# Reshaping a minibinder against a DUF4440 domain-containing protein

The target, a DUF4440 domain-containing protein from Xanthomonadaceae: MQVRPIRSPTLGPLLLTAALALAACARPGPEQRLRESLQALQAAVEERDADALEGALAEDFIGPGGLDRAGARRLAQASFLRYRHVGVSLGPADVRLRGDRAEVSFTAALTGGSGRLPDAARLYAVRTGWREVEGEWRLVSAEWTPRS

The starting design, a 63-residue minibinder: MSLVEKAKEILEQAKQNPKKAAGYNLEDLLFDIENEDKLSDEEDEQMMEIFFDFMDILGENSQ

Co-folded model of the target and the binder:
């Protein structure tokens, strides 16, 4: 189920105008936007939303083993259809920004299962590369190493 | 050949050529399960183990 923030109820014309102006002036900085993009990617996986996951990837995305954007989308779609339960827990993210690029590193705990048996879990050390285009961060690379 | 046996073959191919693991299309078998057969509890457990073992190989042999 895709739950979006509701659009604000209509305020009176004066209050609505002031609220929109303030929101436009308070745009978060690039690191905060990147952390929000990482959270959106996590949510796409947990909601089993392959379209949202694909949308978070740059067109030139390269993952491990030669996995490209189309391959990642197909693997995610198949996995989401097979595994009814998907959970993602992220440890603290180490963010390193350089201009319109960033590297984000963290530990991820992935859980998954069909719902008939207890979910399986694996831990991964994850390194991701990101590029910001027109104010949107997209994932350009991902690598992971299993933890035990 | 059962779906689990096909998945084991894909895993073995990935073990033998890990840098090309993404090209062995495990996802095709995952789609087949959704559309054709219910797995027994034992088969379901085996498929999940194979899936994670495949993901491990994928990750250990990153570019």
């Amino acid at each position: 189920m895709q739950v979006r923030p509701i659009r604000s109820p209509t305020l009176g014309p004066l209050l609505l105008t002031a609220a929109l102006a303030l929101a436009a002036c308070a745009r978060p900085g690039p690191e905060q936007r990147l952390r929000e993009s990482l959270q959106a990617l996590q949510a796409a996986v947990e909601e089993r939303d392959a379209d949202a996951l694909e949308g978070a990837l740059a067109e030139d995305f390269i993952g491990p083993g030669g996995l490209d954007r189309a391959g990642a989308r197909r693997l995610a779609q198949a996995s989401f259809l097979r595994y009814r339960h998907v959970g993602v827990s992220l440890g603290p993210a180490d963010v390193r920004l350089r201009g319109d690029r960033a590297e984000v590193s963290f530990t991820a705990a992935l859980t998954g299962g069909s719902g008939r048996l207890p979910d399986a879990a694996r831990l991964y050390a994850v390194r991701t590369g990101w590029r910001e285009v027109e104010g949107e961060w997209r994932l350009v690379s991902a690598e992971w190493t299993p933890r035990s | 050949m059962s779906l689990v046996e096909k998945a084991k073959e894909i895993l073995e191919q990935a073990k033998q050529n890990p840098k090309k693991a993404a090209g062995y299309n495990l996802e095709d078998l995952l789609f087949d399960i959704e559309n054709e057969d219910k797995l027994s509890d034992e088969e379901d457990e085996q498929m999940m183990e194979i899936f994670f073992d495949f993901m491990d190989i994928l990750g250990e042999n990153s570019q």

The site includes a target helix bearing Arg74, Leu75, Ala78, Leu81 and Arg82, with Tyr83 just beyond it. Strands supply Ala120, Arg122, Tyr124, Trp144 and Pro146, while loops run from Pro64 to Leu67 and from Ser114 to Leu117. The binder starts with its second helix against the target helix and its third across the strands. Below, residues numbered up to 63 are the binder's, and all higher numbers are the target's.

Every structure and outcome here is a computed prediction, untested by experiment. Each trial is compared with the current lead, the best design up to that point.

## What happens with leucine in place of Glu34 and tyrosine in place of Gly59?

The pair is predicted to be harmful, and the starting design remains the lead. Glu34, in the second helix, only grazes the target's Leu81, and Gly59, in the third, grazes Pro64 and Trp144. After the changes, the binder has no reliable modelled position on the target. A large ring may not fit where glycine sat, but either change could be responsible.

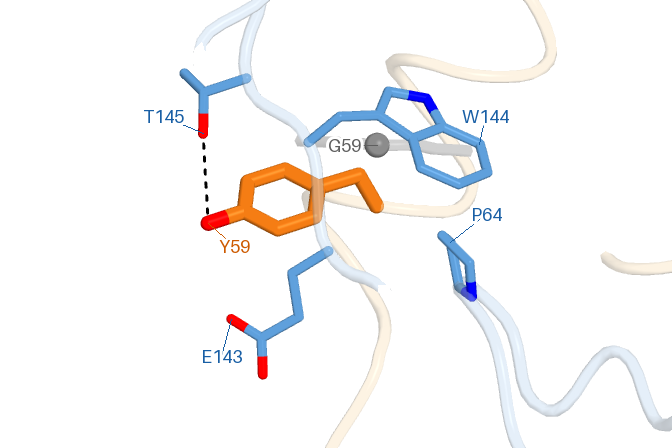
Tyrosine in place of Gly59 near the target's Pro64, Glu143 and Trp144, with the old side chain gray, the new one orange and target residues blue. The close-ups each come from a single predicted structure, whose polar contacts are dashed; some don't hold up in repeat predictions, and the text doesn't count them.

## What about tyrosine in place of Met55 and isoleucine in place of Ser62?

Predicted binding is reduced, so both are dropped. Met55, in the third helix, rests on the target's Trp144 and hydrogen-bonds to it through the backbone. Ser62, in the tail, touches Pro64 and Glu143. Both replacements are bulkier and might crowd this end of the site, though the resulting complex is too uncertain to tell.

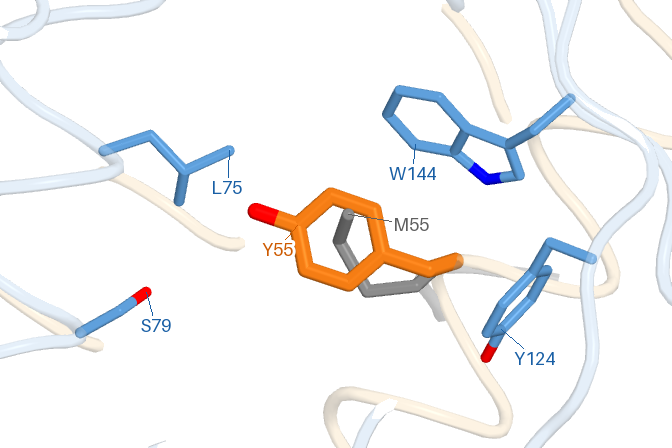
Tyrosine in place of Met55, with the target's Leu75, Ser79, Tyr124 and Trp144.

## How does methionine in place of Leu58 fare?

It is predicted to be harmless, with no gain to justify keeping it. Both side chains lie against the target's Pro64 and Trp144 from the third helix, and these ring surfaces seem to accept either flexible, nonpolar partner. Elsewhere, Met48 loses touch with Ala120, and Phe51 with Ser79.

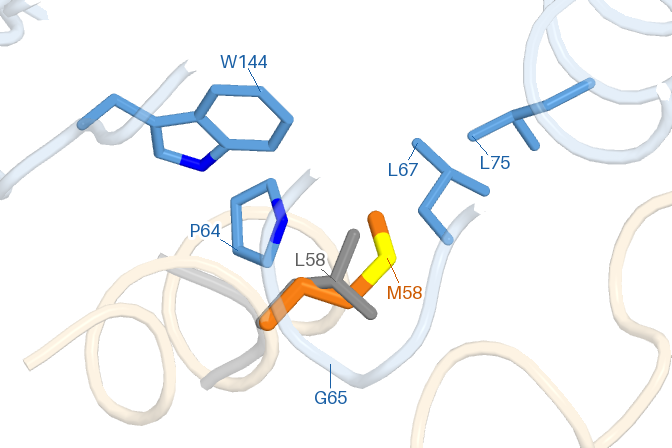
Methionine in place of Leu58, with the target's Pro64, Leu67 and Trp144.

## What follows from phenylalanine in place of Leu30 and glutamate in place of Asp41?

The modelled interaction gets weaker, and neither is kept. Leu30, in the second helix, sits on the target's Ala78. Asp41, in the third, forms a salt bridge with Arg116 and touches Leu117. The variant finds no dependable placement. Its larger ring or its longer acid could upset a close fit, and the trial cannot separate them.

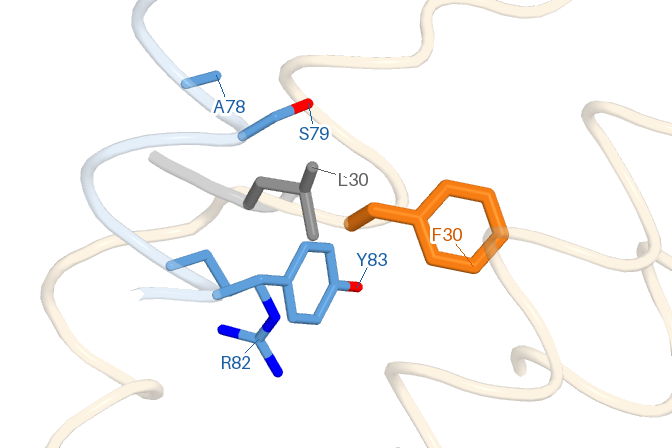
Phenylalanine in place of Leu30, with the target's Ala78, Ser79, Arg82 and Tyr83.

## What does leucine in place of Met48 do alongside methionine in place of Leu58?

Predicted binding is improved, and this design becomes the current lead. In the third helix, Met48 lies against the target's Tyr83, Gly112 and Ala120, whereas Leu48 meets Tyr83 and Val86. Met58 keeps Trp144 and trades Pro64 for Leu67. The second helix also adjusts: Leu30 reaches Arg74 and Leu75, while Asp28 loses its salt bridge to Arg74.

Since Met58 alone makes no difference, Leu48 probably matters, either by itself or in combination. Its shorter side chain may let the helices settle differently.

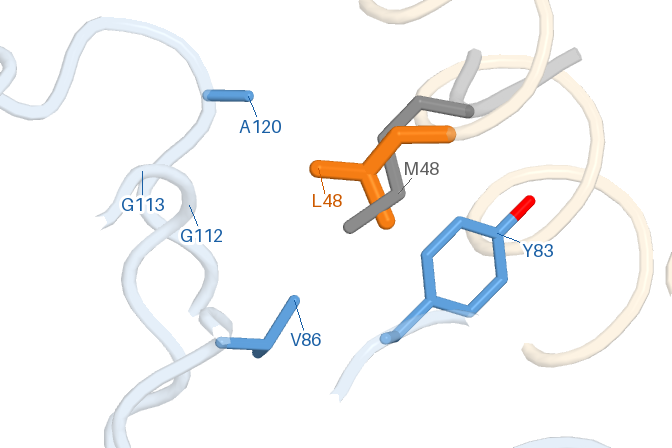
Leucine in place of Met48, with the target's Tyr83, Val86, Gly112 and Ala120.

## What comes of methionine in place of Asn25 and histidine in place of Asp28?

The modelled interaction gets much stronger, and both changes enter the lead. Neither old residue, both in the second helix, has a steady target contact at this stage. Met25 now lies against the target's Leu75, a natural match of nonpolar side chains, while His28 just brushes Tyr83.

The binder's Lys19 gains a backbone-to-backbone hydrogen bond with Gly66, and Ala21 and Ala22 make such bonds with Gly65. Glu27 gives up its salt bridge to Arg74. A closer fit along the glycine loop plausibly contributes, but neither change can be credited alone.

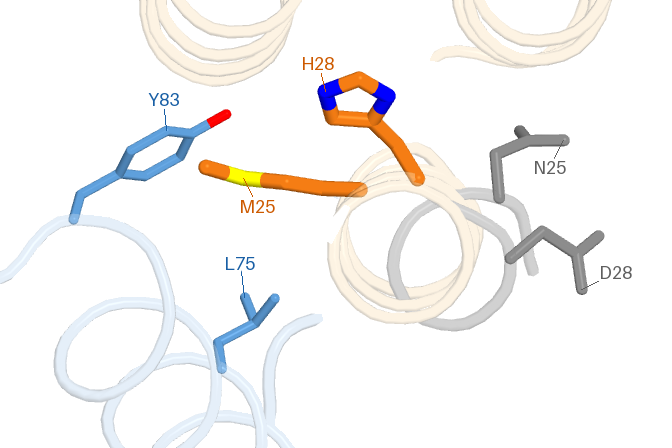
Methionine in place of Asn25 and histidine in place of Asp28, with the target's Leu75 and Tyr83 and the old binder laid onto the new pose.

## What is the effect of lysine in place of Glu27 and alanine in place of Glu36?

Predicted binding is unchanged, and the lead stands. Position 27, in the second helix, has no lasting target contact with either charge. Farther along, Ala36 still touches the target's Arg82 but cannot form Glu36's salt bridge. That bridge looks dispensable, perhaps because the binder's Asp32 also pairs with Arg82.

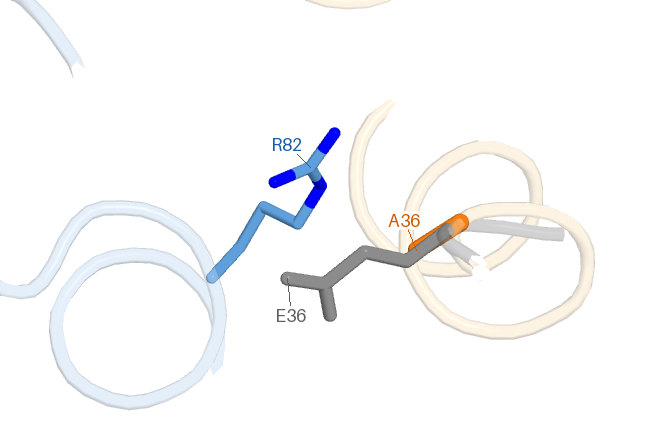
Alanine in place of Glu36, beside the target's Arg82.

## Does arginine in place of Lys20 matter?

It is predicted to be harmless and is not adopted. This loop position barely reaches the target's Gly65 with either residue, so exchanging one positive side chain for another alters little.

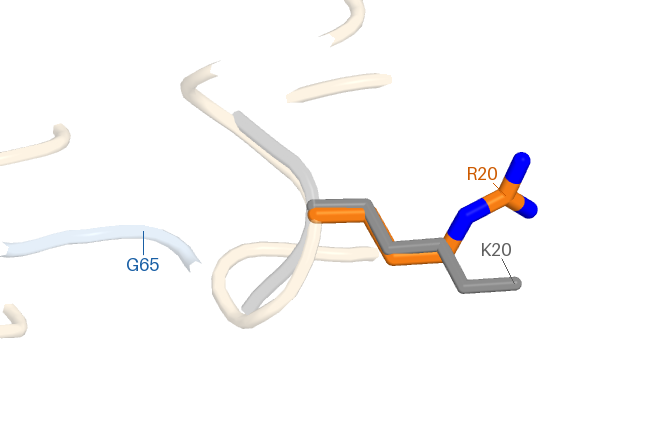
Arginine in place of Lys20, near the target's Gly65.

## How does tyrosine in place of Glu45 do?

The modelled interaction stays about level, as does the case for the existing lead. Glu45, in the third helix, hydrogen-bonds to the target's Ser114. Tyrosine instead lays its ring against Leu117 and Ala120, and Asp53 gains a salt bridge with Arg122. The new contacts may simply offset what is lost, including Ser62's touch on Glu143.

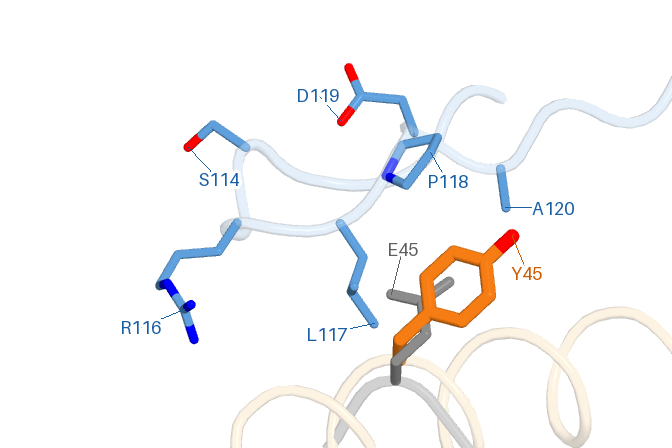
Tyrosine in place of Glu45, with the target's Ser114, Arg116, Leu117 and Ala120.

## And leucine in place of Glu60?

Predicted binding is unchanged, so Glu60 stays. At the end of the third helix, glutamate skims the target's Pro146, while leucine rests on it more fully. The nonpolar pairing is sensible but perhaps too peripheral to count.

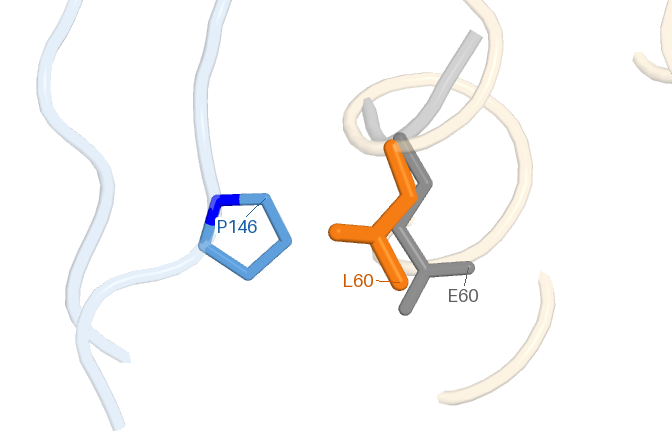
Leucine in place of Glu60, beside the target's Pro146.

## What happens with glutamate in place of Asp32 and aspartate in place of Glu45?

Together they are predicted to be harmless, and the lead is retained. In the second helix, Glu32 preserves Asp32's salt bridge to the target's Arg82 and hydrogen bond to Tyr83, suggesting that either acid serves. The shorter Asp45 loses the hydrogen bond to Ser114, and Glu36 loses its bridge to Arg82, with no evident net cost.

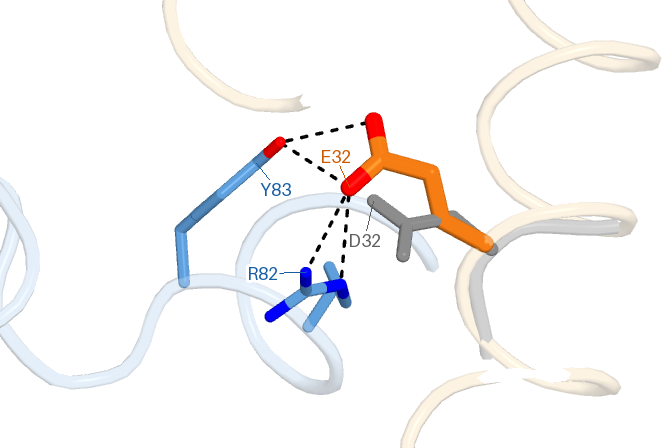
Glutamate in place of Asp32, with the target's Arg82 and Tyr83.

## What about tyrosine in place of Ile33 and methionine in place of Phe52?

The modelled interaction gets weaker, and both are discarded. Ile33 nestles against Ala78, Leu81 and Arg82 on the target helix, whereas tyrosine only grazes the last two. In the third helix, Met52 keeps Phe52's contacts with Leu110 and Arg122 and adds a backbone hydrogen bond to Arg122. Poorer packing at 33 is a plausible cause, though losing the ring at 52 could matter too.

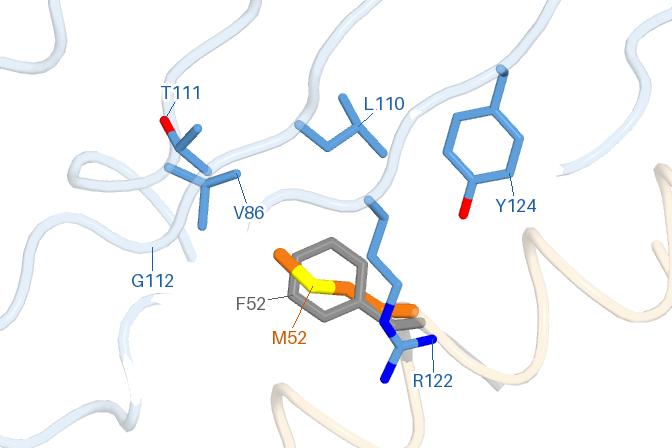
Methionine in place of Phe52, with the target's Leu110, Arg122 and Tyr124.

## What does alanine in place of Gly23 do?

Predicted binding is unchanged, and glycine remains. Gly23, early in the second helix, has only a faint contact with the target's Gly65, and alanine has no steady one. The added methyl group apparently neither helps nor obstructs.

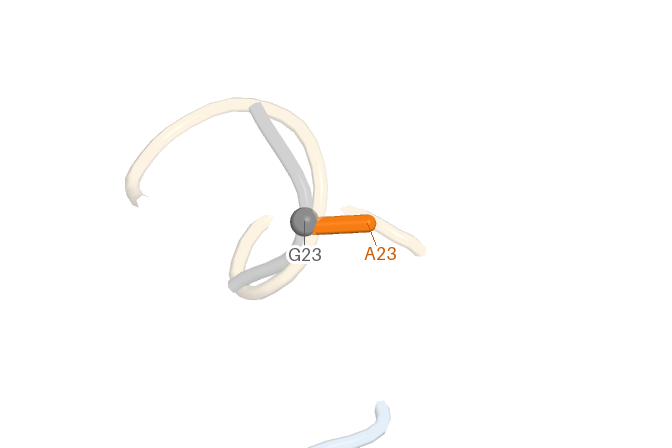
Alanine in place of Gly23, with no target residue close enough to draw.

## How do aspartate in place of Met47 and histidine in place of Gln63 fare?

They are predicted to be harmful and are left behind. Met47, in the third helix, makes a backbone hydrogen bond to the target's Tyr83. Asp47 hydrogen-bonds to Tyr83 and forms a salt bridge with Arg82, but Asp32 loses its bond to Tyr83, and Ile33's packing and Glu36's bridge with Arg82 disappear. The new acid may be competing for partners already engaged. Terminal residue 63 barely meets Glu143 in either form, although its role cannot be excluded.

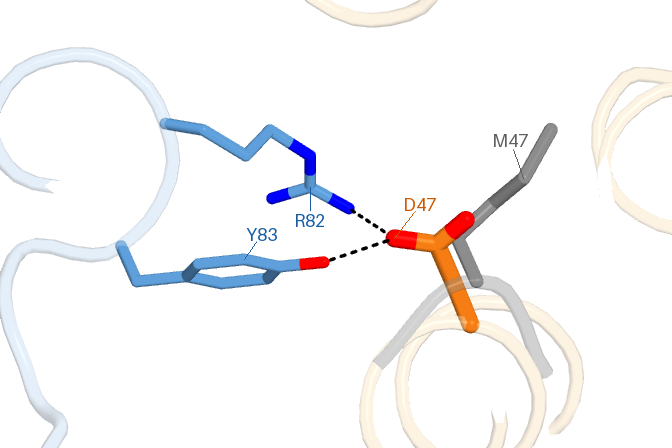
Aspartate in place of Met47, with the target's Arg82 and Tyr83.

## What is the effect of phenylalanine in place of Ile57?

The change is predicted to be helpful and joins the current lead. Neither residue at this third-helix position makes steady contact with the target. Elsewhere, Leu29 moves from Tyr83 to Leu75, Phe51 leaves Tyr83, and Ser62 leaves Glu143. These contacts do not explain the gain, which might arise from packing within the binder.

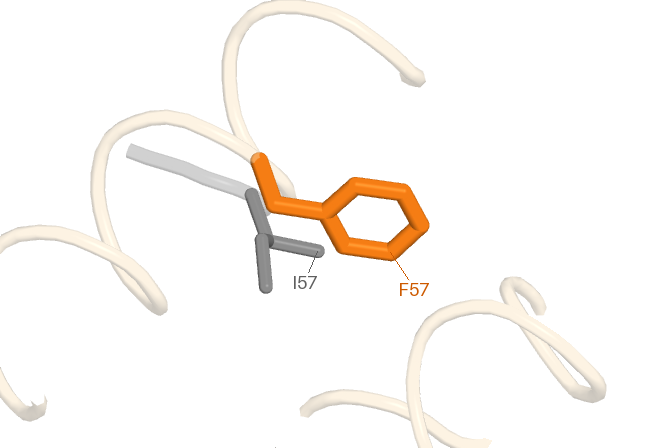
Phenylalanine in place of Ile57, with no target residue close enough to draw.

## What follows from leucine in place of Ile33 and methionine in place of Glu36?

The modelled interaction holds steady, and neither is carried forward. Leu33 keeps the target's Leu81 and Arg82 but misses Ala78. Met36 lies along Arg82 without a salt bridge. Position 33 seems to tolerate another aliphatic residue of the same size, and the charge at 36 again looks optional.

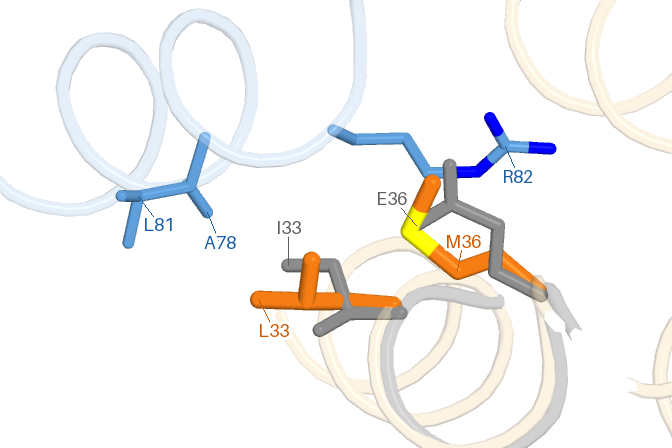
Leucine in place of Ile33 and methionine in place of Glu36, with the target's Ala78, Leu81 and Arg82.

## What about threonine in place of Glu36 and glutamine in place of Leu48?

Predicted binding is unchanged, so the lead stays as it is. Thr36 loses the salt bridge and hardly reaches the target's Arg82. Gln48 keeps Leu48's contact with Tyr83 but not with Ala120, and Leu29 slips off Leu75. Position 48 evidently need not be strictly nonpolar in this setting.

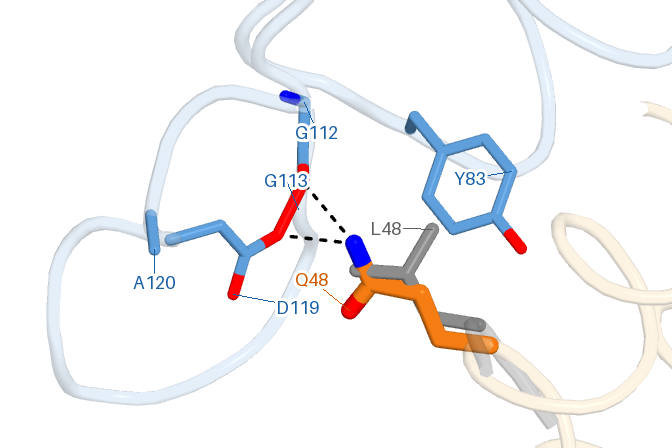
Glutamine in place of Leu48, with the target's Tyr83, Gly112 and Ala120.

## Which design comes out best?

The best carries Met25, His28, Leu48, Phe57 and Met58. Its predicted binding is greatly improved over the start, and its interface is modelled with confidence.

Its sequence: MSLVEKAKEILEQAKQNPKKAAGYMLEHLLFDIENEDKLSDEEDEQMLEIFFDFMDFMGENSQ

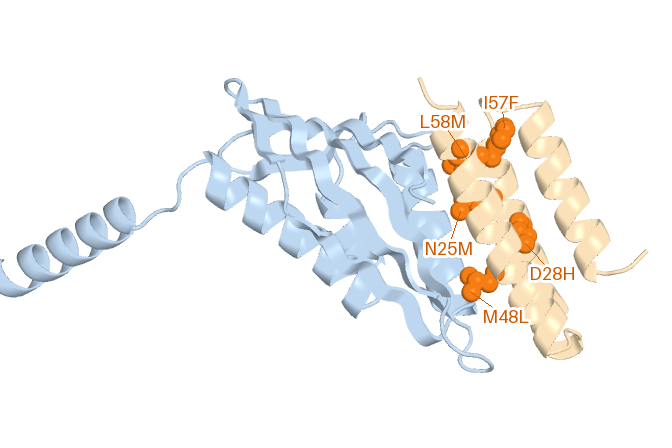
The final complex, with the target pale blue, the binder pale orange and the side chains that differ from the start as orange spheres.

## What does this target want from a binder?

The predictions favor backbone hydrogen bonds from binder positions 19, 21 and 22 to the target's Gly65 and Gly66. Next to these, nonpolar Met25, Leu26 and Leu29 cover Leu75, and isoleucine or leucine at 33 meets Leu81 and Arg82. Either acid at 32 serves Arg82 and Tyr83, while Asp41 and Asp44 pair with Arg116, and Asp44 also with Arg82.

Along the third helix, the favored design puts leucine at 48 against Tyr83, with glutamine tolerated. Phe52 lies on Ala120 and Arg122, Met55 and Met58 lie on Trp144, and Asp56 hydrogen-bonds to Tyr124. Phenylalanine is favored at 57 despite having no steady target contact. Positions 20, 23, 27, 36, 45 and 60 tolerate the alternatives tried.

The predictions argue for caution with new aromatic rings at 30, 33, 55 and 59, and with an extra acid at 47, though each was tried only alongside another change. An added salt bridge or nonpolar contact does not by itself ensure better predicted binding.